The target is an HMA (heavy-metal-associated) domain-containing protein from Acidobacteriaceae, and the sequence used may be just one domain of it. The binder is an antibody Fv.

Target sequence: MFRRKFLQLATLASAGALAPMDALATVKTATYHVKGFSCITCATGLDTMLAKEKGIQSSKSTYPEGLVKVAYDPKQTNERSIVAFITDLGFTVDSNPA

Starting design: VH: QVQLVQSGAEVKKPGASVKVSCKASGYNFTRYLISWVRQAPGQGLEWMGVILLDEVLKYAQKLQGRVTMTTDTSTSTAYMELRSLRSDDTAVYYCARHLSRPADVWGQGTTVTVSS VL: DIQMTQSPSSLSASVGDRVTITCRASEDIYDNLSWYQQKPGKAPKLLIYAADNLQTGVPSRFSGSGSGTDFTLTISSLQPEDFATYYCQQLYGPYTFGQGTKLEIK

Predicted complex (target, then binder):
Amino acid sequence: MFRRKFLQLATLASAGALAPMDALATVKTATYHVKGFSCITCATGLDTMLAKEKGIQSSKSTYPEGLVKVAYDPKQTNERSIVAFITDLGFTVDSNPA
Amino acid sequence: QVQLVQSGAEVKKPGASVKVSCKASGYNFTRYLISWVRQAPGQGLEWMGVILLDEVLKYAQKLQGRVTMTTDTSTSTAYMELRSLRSDDTAVYYCARHLSRPADVWGQGTTVTVSS
Amino acid sequence: DIQMTQSPSSLSASVGDRVTITCRASEDIYDNLSWYQQKPGKAPKLLIYAADNLQTGVPSRFSGSGSGTDFTLTISSLQPEDFATYYCQQLYGPYTFGQGTKLEIK
């Protein structure tokens, strides 16, 4: 899904200005099976909190299935930190992350 | 200890507004949602909405347009404002925190009485 | 909105009885159901979440079961302190409560 960050980068490439074309492509994705989604707004809440964390571009959770797809900048964060954030909130991450 | 402490009772006239506060302590306020639930005298529980920080995730459809939920993270306080009060808004108003578990900690309730 | 129908609306029972309270959803809510206990003049207290998970600090005589549309709260041996009103709540859609079940101790 298009994020504010992605749209801002496209805006910076406006006519008459040089913009760095490749500086904005450093995004990895990881998908986690998360348990503990006991309500629909719990999944939305997790996505909202993750999106505010350093290095997180986006998060999309499926409810009630618990599939959490996170897009992140590996220069600012990593999967261990993402999993720790999720588990600190009281959710369980099944199986090894990516 | 985890606590939610709400503001005191209010008496209002029809057409007025009320703003109830809910101060959290003993946990990281930024890591939990706050739900608002009300209960009219002798009646069941009615969910009103849920907020995370400055983002309202959902309002109950019945209240859409009359309710505003906000937070102040510097004081770990959630607010619920209900406008254009009617007599059937007379109720006890509760805040509750939740995330992985629904409504695991509740405030003590705030009685709002709407009468002419 | 998903309607939650509790039954019975009230019941009386003796200390030591096994009590069951049911909750039916108007559509499939999977296991997204919680149970609350409310004593007069007090805020509700979470008993059960995700249909069958006992909340920390809740006595083991309380249990939940069910999935889909039909759910049950069971108190295996009723105690005097269990006099209260019990509510179910679905959390699959815009959160709705059942109408409540008032449990009176004889």
């Amino acid at each position: 899904m298009f994020r504010r960050k992605f749209l801002q980068l496209a805006t910076l490439a406006s006519a008459g200005a040089l913009a760095p074309m490749d500086a904005l492509a450093t995004v990895k994705t990881a998908t986690y099976h998360v348990k503990g989604f006991s309500c629909i707004t719990c999944a939305t809440g997790l996505d909202t909190m993750l999106a505010k964390e350093k290095g997180i571009q986006s998060s999309k959770s499926t409810y009630p299935e618990g599939l959490v797809k996170v897009a992140y900048d590996p220069k600012q964060t990593n999967e261990r930190s993402i999993v720790a954030f999720i588990t600190d909130l009281g959710f369980t991450v099944d199986s090894n992350p990516a | 200890q985890v606590q939610l402490v709400q503001s005191g009772a209010e008496v209002k006239k029809p057409g007025a507004s009320v703003k109830v506060s809910c101060k959290a302590s003993g946990y990281n306020f930024t890591r939990y949602l706050i739900s608002w639930v009300r209960q009219a005298p002798g009646q069941g529980l009615e969910w009103m909405g849920v907020i995370l920080l400055d983002e309202v995730l959902k309002y109950a459809q019945k209240l859409q347009g009359r309710v505003t939920m906000t937070t102040d993270t510097s004081t770990s306080t959630a607010y619920m404002e209900l406008r254009s009060l009617r007599s059937d808004d007379t109720a006890v108003y509760y805040c509750a925190r939740h995330l992985s578990r629904p409504a695991d900690v509740w405030g003590q309730g705030t009685t709002v009485t709407v009468s002419s | 909105d998903i309607q939650m129908t509790q039954s019975p609306s009230s019941l009386s029972a003796s200390v030591g009885d096994r009590v069951t309270i049911t909750c039916r959803a108007s559509e499939d809510i999977y296991d997204n159901l919680s149970w609350y206990q409310q004593k007069p003049g007090k805020a509700p207290k979470l008993l059960i979440y995700a249909a069958d998970n006992l909340q920390t600090g809740v006595p083991s005589r309380f249990s939940g079961s069910g999935s889909g549309t039909d759910f049950t709260l069971t108190i295996s041996s009723l105690q005097p302190e269990d006099f209260a009103t019990y509510y179910c709540q679905q959390l699959y859609g815009p959160y709705t409560f059942g109408q409540g079940t008032k449990l009176e101790i004889k």

The site combines helical residues, including Ile40, Thr41, Thr48, Met49, Phe85 and Leu89, with loop residues such as Ser38, Cys39, Tyr63 and Phe91. Binder residues are labelled heavy-chain or light-chain and numbered sequentially along each chain, while unlabelled residues are the target's. Every structure and effect here comes from computed prediction, with nothing measured. Each design modifies the template, meaning the best design so far.

## Design 1

Heavy-chain Asp54 has no stable contact, heavy-chain Leu99 lies against Met49, Leu89 and Phe91, and heavy-chain Ser100 touches Gly90 and Phe91 while its backbone hydrogen-bonds to Ser38. After heavy-chain p.Asp54Tyr + p.Leu99Ile + p.Ser100Gly, how well is the binder predicted to bind?

Result: Probably less well, so the template stays. No reliable pose emerges. Reshaping two neighbouring CDR-H3 residues may spoil a hydrophobic fit, but no single substitution can be blamed.

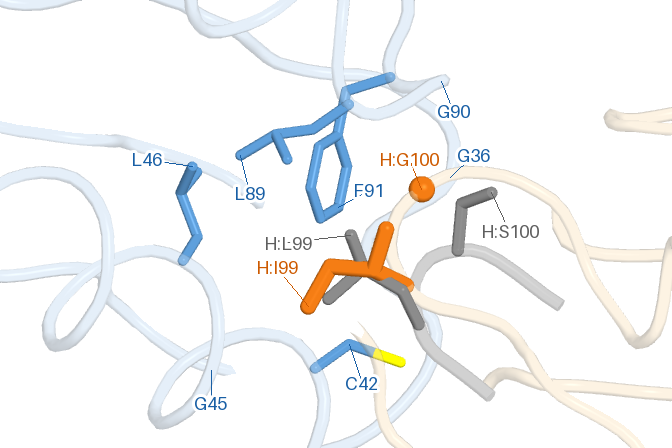
Heavy-chain p.Leu99Ile + p.Ser100Gly near Leu89, Gly90 and Phe91, with old side chains gray, new ones orange and target residues blue. Throughout, dashed lines are the polar contacts of just the one model drawn; the description keeps to bonds found in a majority of the models.

## Design 2

Heavy-chain Lys58, in CDR-H2, makes no lasting contact. With heavy-chain p.Lys58Phe, is the binder expected to become less sticky toward the target?

Result: No, it is predicted to be stickier, and this becomes the template. The ring settles against Ile40 and Thr41, probably covering nonpolar surface that a charged lysine suits poorly. The gain comes even though heavy-chain Val50 leaves Thr41 and light-chain Tyr95 loses its hydrogen bond to that residue's backbone.

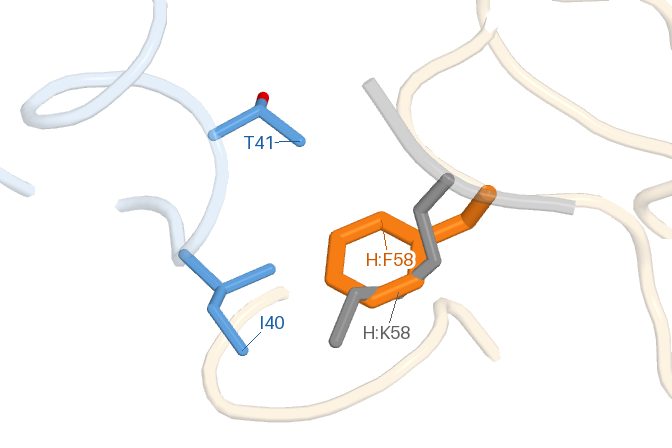
Heavy-chain p.Lys58Phe beside Ile40 and Thr41.

## Design 3

Heavy-chain Leu53 rests against Lys52. Is the heavy-chain p.Leu53Ile variant a stronger or weaker predicted binder than the template?

Result: Neither, it is about on par, and the template stays. Isoleucine keeps the contact, which suggests that either shape can lie along the lysine's hydrocarbon stem.

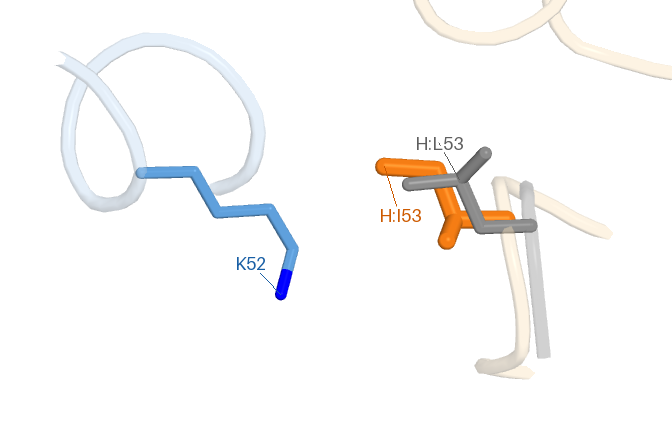
Heavy-chain p.Leu53Ile beside Lys52.

## Design 4

Heavy-chain Arg31 forms a salt bridge with Glu53 and leans on Phe85 and Leu89. Light-chain Leu91 touches Cys39, and its backbone hydrogen-bonds to Ile40 and Tyr63. After heavy-chain p.Arg31Pro + light-chain p.Leu91Phe, how does predicted binding fare?

Result: It is much weaker, with no dependable pose, and both substitutions are dropped. Proline lacks arginine's reach and charge, while phenylalanine may crowd Cys39. Either could be responsible.

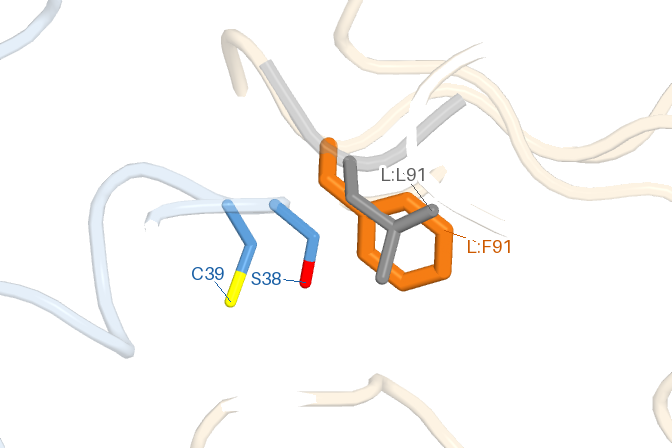
Light-chain p.Leu91Phe beside Ser38 and Cys39.

## Design 5

Heavy-chain Leu33 touches Thr41, and light-chain Leu91 still sits by Cys39, Ile40 and Tyr63. Does heavy-chain p.Leu33Val + light-chain p.Leu91Val make the modelled binder less sticky?

Result: Yes, it is predicted to be less sticky, so the template stays. Heavy-chain Val33 falls short of Thr41. Light-chain Val91 keeps the Cys39 contact and the backbone bond with Ile40, but loses the bond to Tyr63. Leucine's extra length plausibly matters at one or both positions.

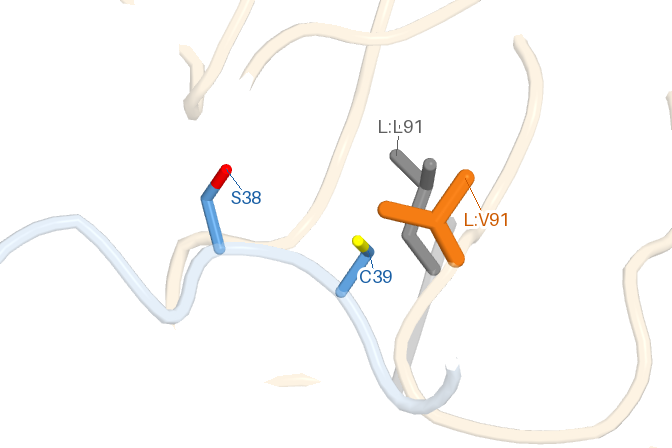
Light-chain p.Leu91Val beside Ser38 and Cys39.

## Design 6

Heavy-chain Tyr32 grazes Met49. Heavy-chain Ser100 hydrogen-bonds to Ser38 and the Leu89 backbone, and touches Gly90 and Phe91. Light-chain Asn32 meets Ser38 and hydrogen-bonds to Tyr63 and the Cys39 backbone. Is heavy-chain p.Tyr32Lys + p.Ser100Asn + light-chain p.Asn32Gly predicted to bind more strongly or more weakly?

Result: More strongly, and this becomes the template. Heavy-chain Asn100 hydrogen-bonds to the Gly90 backbone while keeping the Ser38 bond and Phe91 contact. Heavy-chain Lys32 finds no steady partner, and light-chain Gly32 only brushes Ser38 and Tyr63. The amide may fit the target's loop better, or glycine may relieve crowding, but their contributions cannot be separated here.

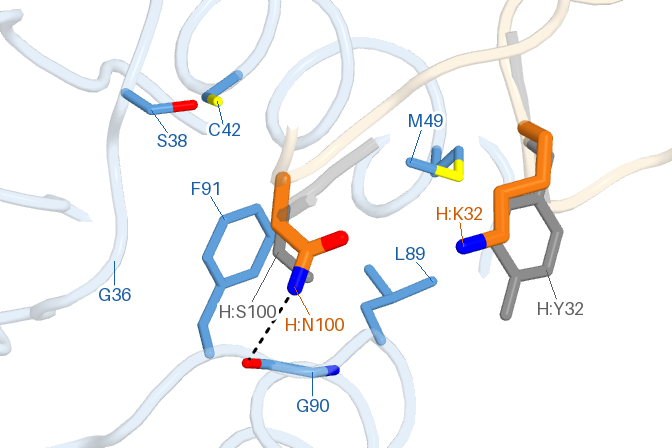
Heavy-chain p.Tyr32Lys + p.Ser100Asn near Ser38, Met49, Leu89, Gly90 and Phe91.

## Design 7

Heavy-chain Phe58 covers Ile40 and Thr41, while light-chain Tyr95 touches and hydrogen-bonds to Thr41. After heavy-chain p.Phe58Lys + light-chain p.Tyr95Phe, how well should the binder bind?

Result: Less well, by prediction, and the template stays. Light-chain Phe95 meets Cys39, Ile40 and Thr41 but has no hydroxyl for the hydrogen bond. Heavy-chain Val50 returns to Thr41, and heavy-chain Lys58 again makes no stable contact. Given Design 2, losing the heavy-chain ring probably explains at least part of the decline.

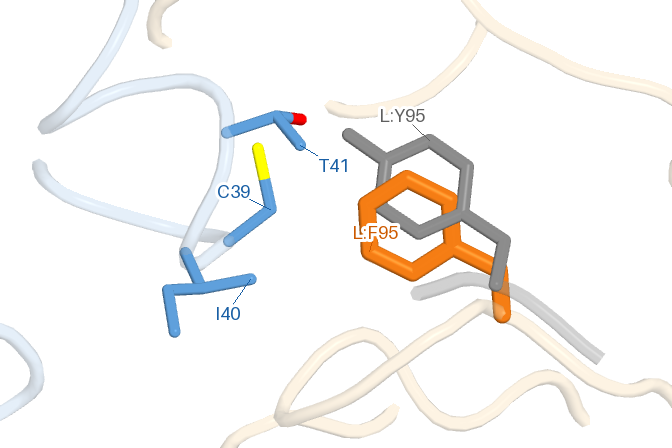
Light-chain p.Tyr95Phe beside Cys39, Ile40 and Thr41.

## Design 8

Heavy-chain Leu99 nestles among Met49, Leu89 and Phe91, and heavy-chain Pro102 skims Ser38. Light-chain Leu91 touches Cys39 and shares a backbone hydrogen bond with Ile40. With heavy-chain p.Leu99Ile + p.Pro102Ile + light-chain p.Leu91Phe, does predicted stickiness fall?

Result: Yes, sharply, and the template stays. No trustworthy pose is found. Heavy-chain Ile99 and light-chain Phe91 have each appeared in an earlier setback, hinting that leucine's shape matters, although neither is tested alone.

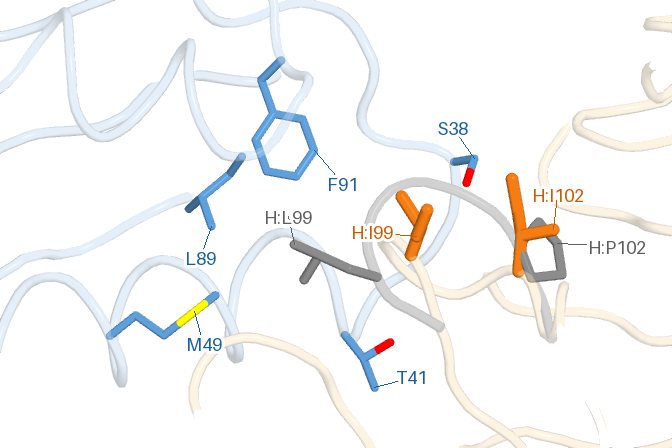
Heavy-chain p.Leu99Ile + p.Pro102Ile laid onto the template's pose, near Ser38, Met49, Leu89 and Phe91.

## Design 9

Light-chain Tyr92, in CDR-L3, lies against Tyr63. Is light-chain p.Tyr92Arg a stronger or weaker predicted binder?

Result: About on par, so it is not carried forward. Arginine also lies against Tyr63, as its flat, charged tip is well suited to do. The light chain gains contacts with Ile40, Thr41 and Tyr63, while the heavy chain loses its Glu53 salt bridge, Thr44 contact and Ser38 hydrogen bond. These shifts may cancel out.

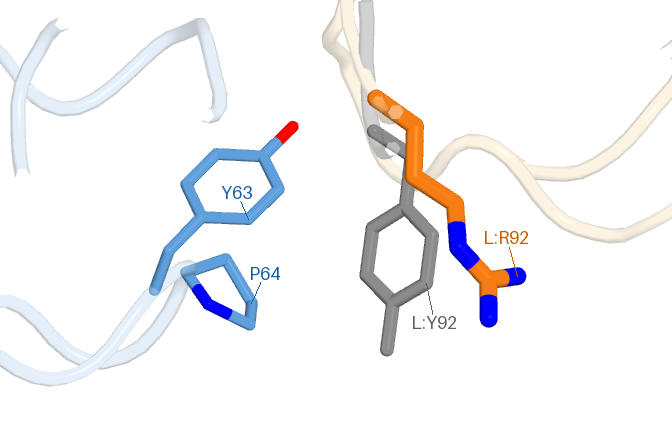
Light-chain p.Tyr92Arg beside Tyr63 and Pro64.

## Design 10

Heavy-chain Pro102 lightly touches Ser38, and light-chain Tyr95 hydrogen-bonds to Thr41. After heavy-chain p.Pro102Tyr + light-chain p.Tyr95Lys, how well is the binder expected to bind?

Result: Far less well, with no credible predicted pose, and the template stays. Removing proline may reshape CDR-H3, or lysine may sit poorly near Ile40 and Thr41. Without contacts to inspect, both remain guesses.

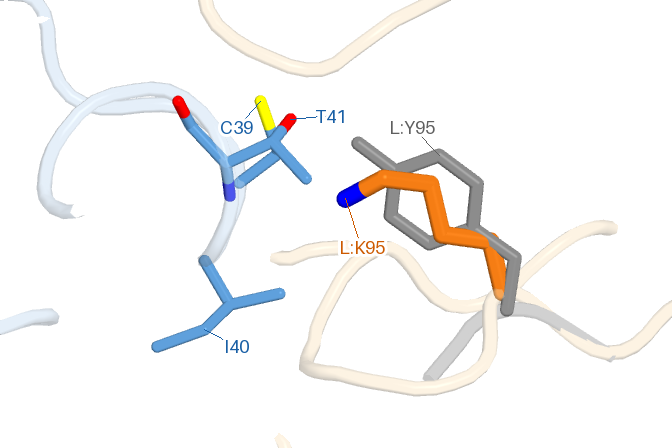
Light-chain p.Tyr95Lys laid onto the template's pose, near Cys39, Ile40 and Thr41.

## Design 11

Heavy-chain Asn100 hydrogen-bonds to the Gly90 backbone and touches Phe91, while its own backbone bonds to Ser38. Does heavy-chain p.Asn100Gly leave the modelled binder less sticky?

Result: Yes, much less in the prediction, so asparagine stays. Glycine retains only the Ser38 bond. Heavy-chain Lys32 gains a hydrogen bond to the Leu89 backbone, but heavy-chain contacts with Thr41, Thr44 and Gly45 disappear. Because this substitution stands alone, it suggests that a side chain here helps seat the whole heavy chain, perhaps also by limiting loop flexibility.

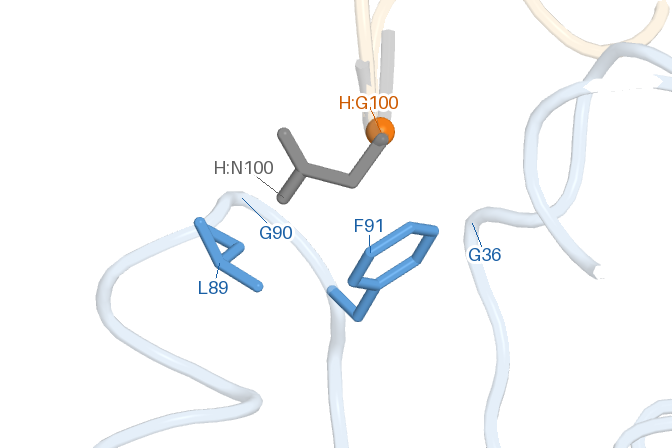
Heavy-chain p.Asn100Gly near Leu89, Gly90 and Phe91, with the template laid onto the new pose.

## Design 12

Heavy-chain Leu52 spans Gly45, Thr48 and Met49, and light-chain Tyr95 touches and hydrogen-bonds to Thr41. Is heavy-chain p.Leu52Ile + light-chain p.Tyr95Glu a stronger or weaker predicted binder?

Result: Stronger, and this becomes the template. Heavy-chain Ile52 keeps Thr48 and Met49 but leaves Gly45, while light-chain Glu95 only grazes Thr41. The contacts do not explain the gain, and neither substitution can take sole credit.

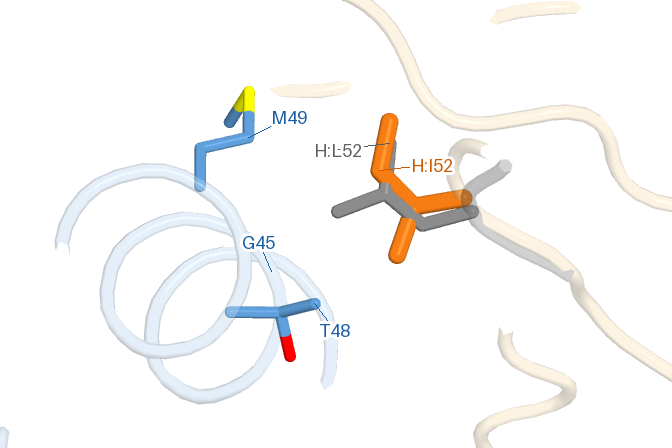
Heavy-chain p.Leu52Ile beside Gly45, Thr48 and Met49.

## Design 13

Light-chain Asp31, in CDR-L1, just brushes Tyr63. After light-chain p.Asp31Glu, how well is the binder predicted to bind?

Result: Probably about as well as before, and the template stays. Glutamate is equally marginal at Tyr63, though heavy-chain Leu33 picks up Gly45. Lengthening a side chain at the rim while keeping its charge seems to matter little.

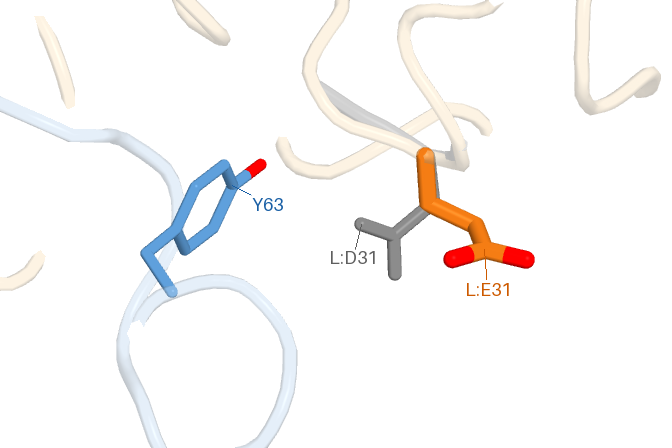
Light-chain p.Asp31Glu beside Tyr63.

## Design 14

Heavy-chain Arg31 rests on Phe85 and Leu89, and heavy-chain Ile52 on Thr48 and Met49. With heavy-chain p.Arg31Met + p.Ile52Leu, is the binder expected to become less sticky?

Result: Yes, predicted stickiness drops steeply, and the template stays. Heavy-chain Met31 holds Leu89 but loses Phe85. Heavy-chain Leu52 keeps both partners, while heavy-chain Glu55 leaves Thr48. Arginine's reach and charge may be what is missed, although the return to leucine could contribute.

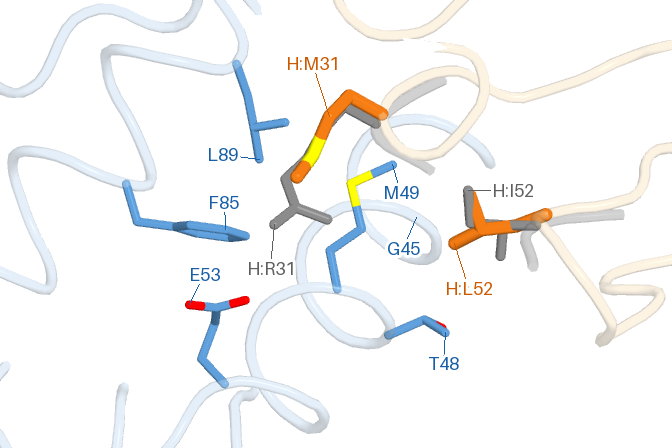
Heavy-chain p.Arg31Met + p.Ile52Leu near Thr48, Met49, Glu53, Phe85 and Leu89.

## Design 15

Heavy-chain Arg31 again starts against Phe85 and Leu89, and light-chain Tyr92 against Tyr63. Is heavy-chain p.Arg31Ile + light-chain p.Tyr92Asp predicted to be stronger or weaker than the template?

Result: Much weaker, with no convincing pose, so neither substitution is kept. Isoleucine is shorter than arginine, and aspartate lacks the broad surface that tyrosine or arginine offers Tyr63. Either loss could account for the outcome.

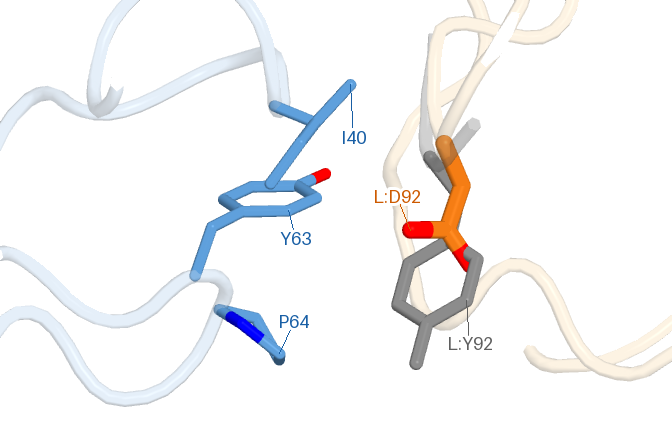
Light-chain p.Tyr92Asp laid onto the template's pose, near Ile40, Tyr63 and Pro64.

## Design 16

Light-chain Gly32 hydrogen-bonds to Tyr63 through its backbone. After light-chain p.Gly32Met, how well is the binder expected to bind?

Result: Probably less well, and glycine stays. Methionine touches Ser38, Tyr63 and Pro64, light-chain Leu91 and light-chain Tyr92 gain backbone bonds to Tyr63, and the latter also reaches Pro64. These added contacts do not explain the decline. One possibility is that the bulk forces a less favorable fit.

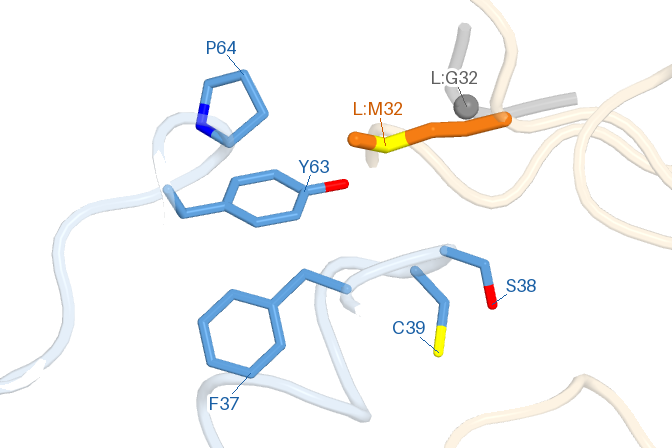
Light-chain p.Gly32Met among Ser38, Cys39, Tyr63 and Pro64.

## What this target wants

The best design is Design 12, which carries heavy-chain p.Tyr32Lys + p.Leu52Ile + p.Lys58Phe + p.Ser100Asn and light-chain p.Asn32Gly + p.Tyr95Glu. It is predicted to bind far better than the starting design, although confidence in its interface is only moderate.

Final design: VH: QVQLVQSGAEVKKPGASVKVSCKASGYNFTRKLISWVRQAPGQGLEWMGVIILDEVLFYAQKLQGRVTMTTDTSTSTAYMELRSLRSDDTAVYYCARHLNRPADVWGQGTTVTVSS VL: DIQMTQSPSSLSASVGDRVTITCRASEDIYDGLSWYQQKPGKAPKLLIYAADNLQTGVPSRFSGSGSGTDFTLTISSLQPEDFATYYCQQLYGPETFGQGTKLEIK

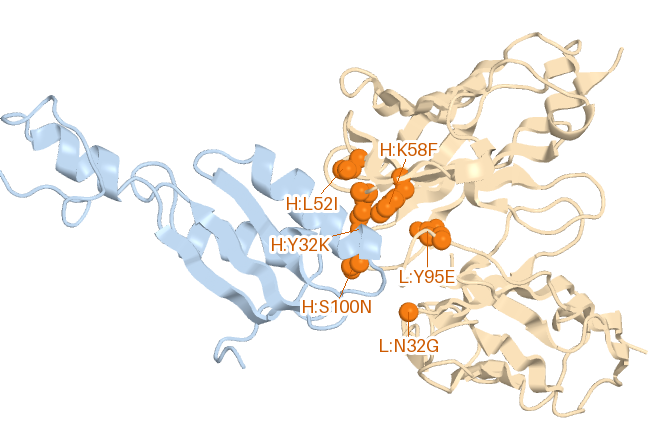
The whole final complex, with the target pale blue, the binder pale orange and side chains that differ from the start as orange spheres.

The predictions favor nonpolar side chains along the target's helices. The clearest case is heavy-chain Phe58, an aromatic ring beside Thr41. Heavy-chain Leu33 also meets Thr41, heavy-chain Ile52 covers Thr48 and Met49, and heavy-chain Leu99 sits among Cys42, Met49, Leu89 and Phe91. Long heavy-chain Arg31 reaches Phe85 and Leu89, and every design replacing it fares far worse, though always with another substitution present.

At the target's loops, the predictions favor a small polar side chain, heavy-chain Asn100, against Gly90 and Phe91. They also favor keeping light-chain Leu91 by Cys39 and Ile40, with a broad side chain, tyrosine or arginine, at light-chain position 92 against Tyr63. Conservative swaps at heavy-chain position 53 and light-chain position 31 make little difference.

The best-supported things to avoid are glycine at heavy-chain position 100, lysine at heavy-chain position 58 and the bulk of methionine at light-chain position 32. Replacing heavy-chain Leu99, heavy-chain Pro102 or light-chain Leu91 also looks unfavorable, though only from combined substitutions. Extra contacts alone do not guarantee better predicted binding.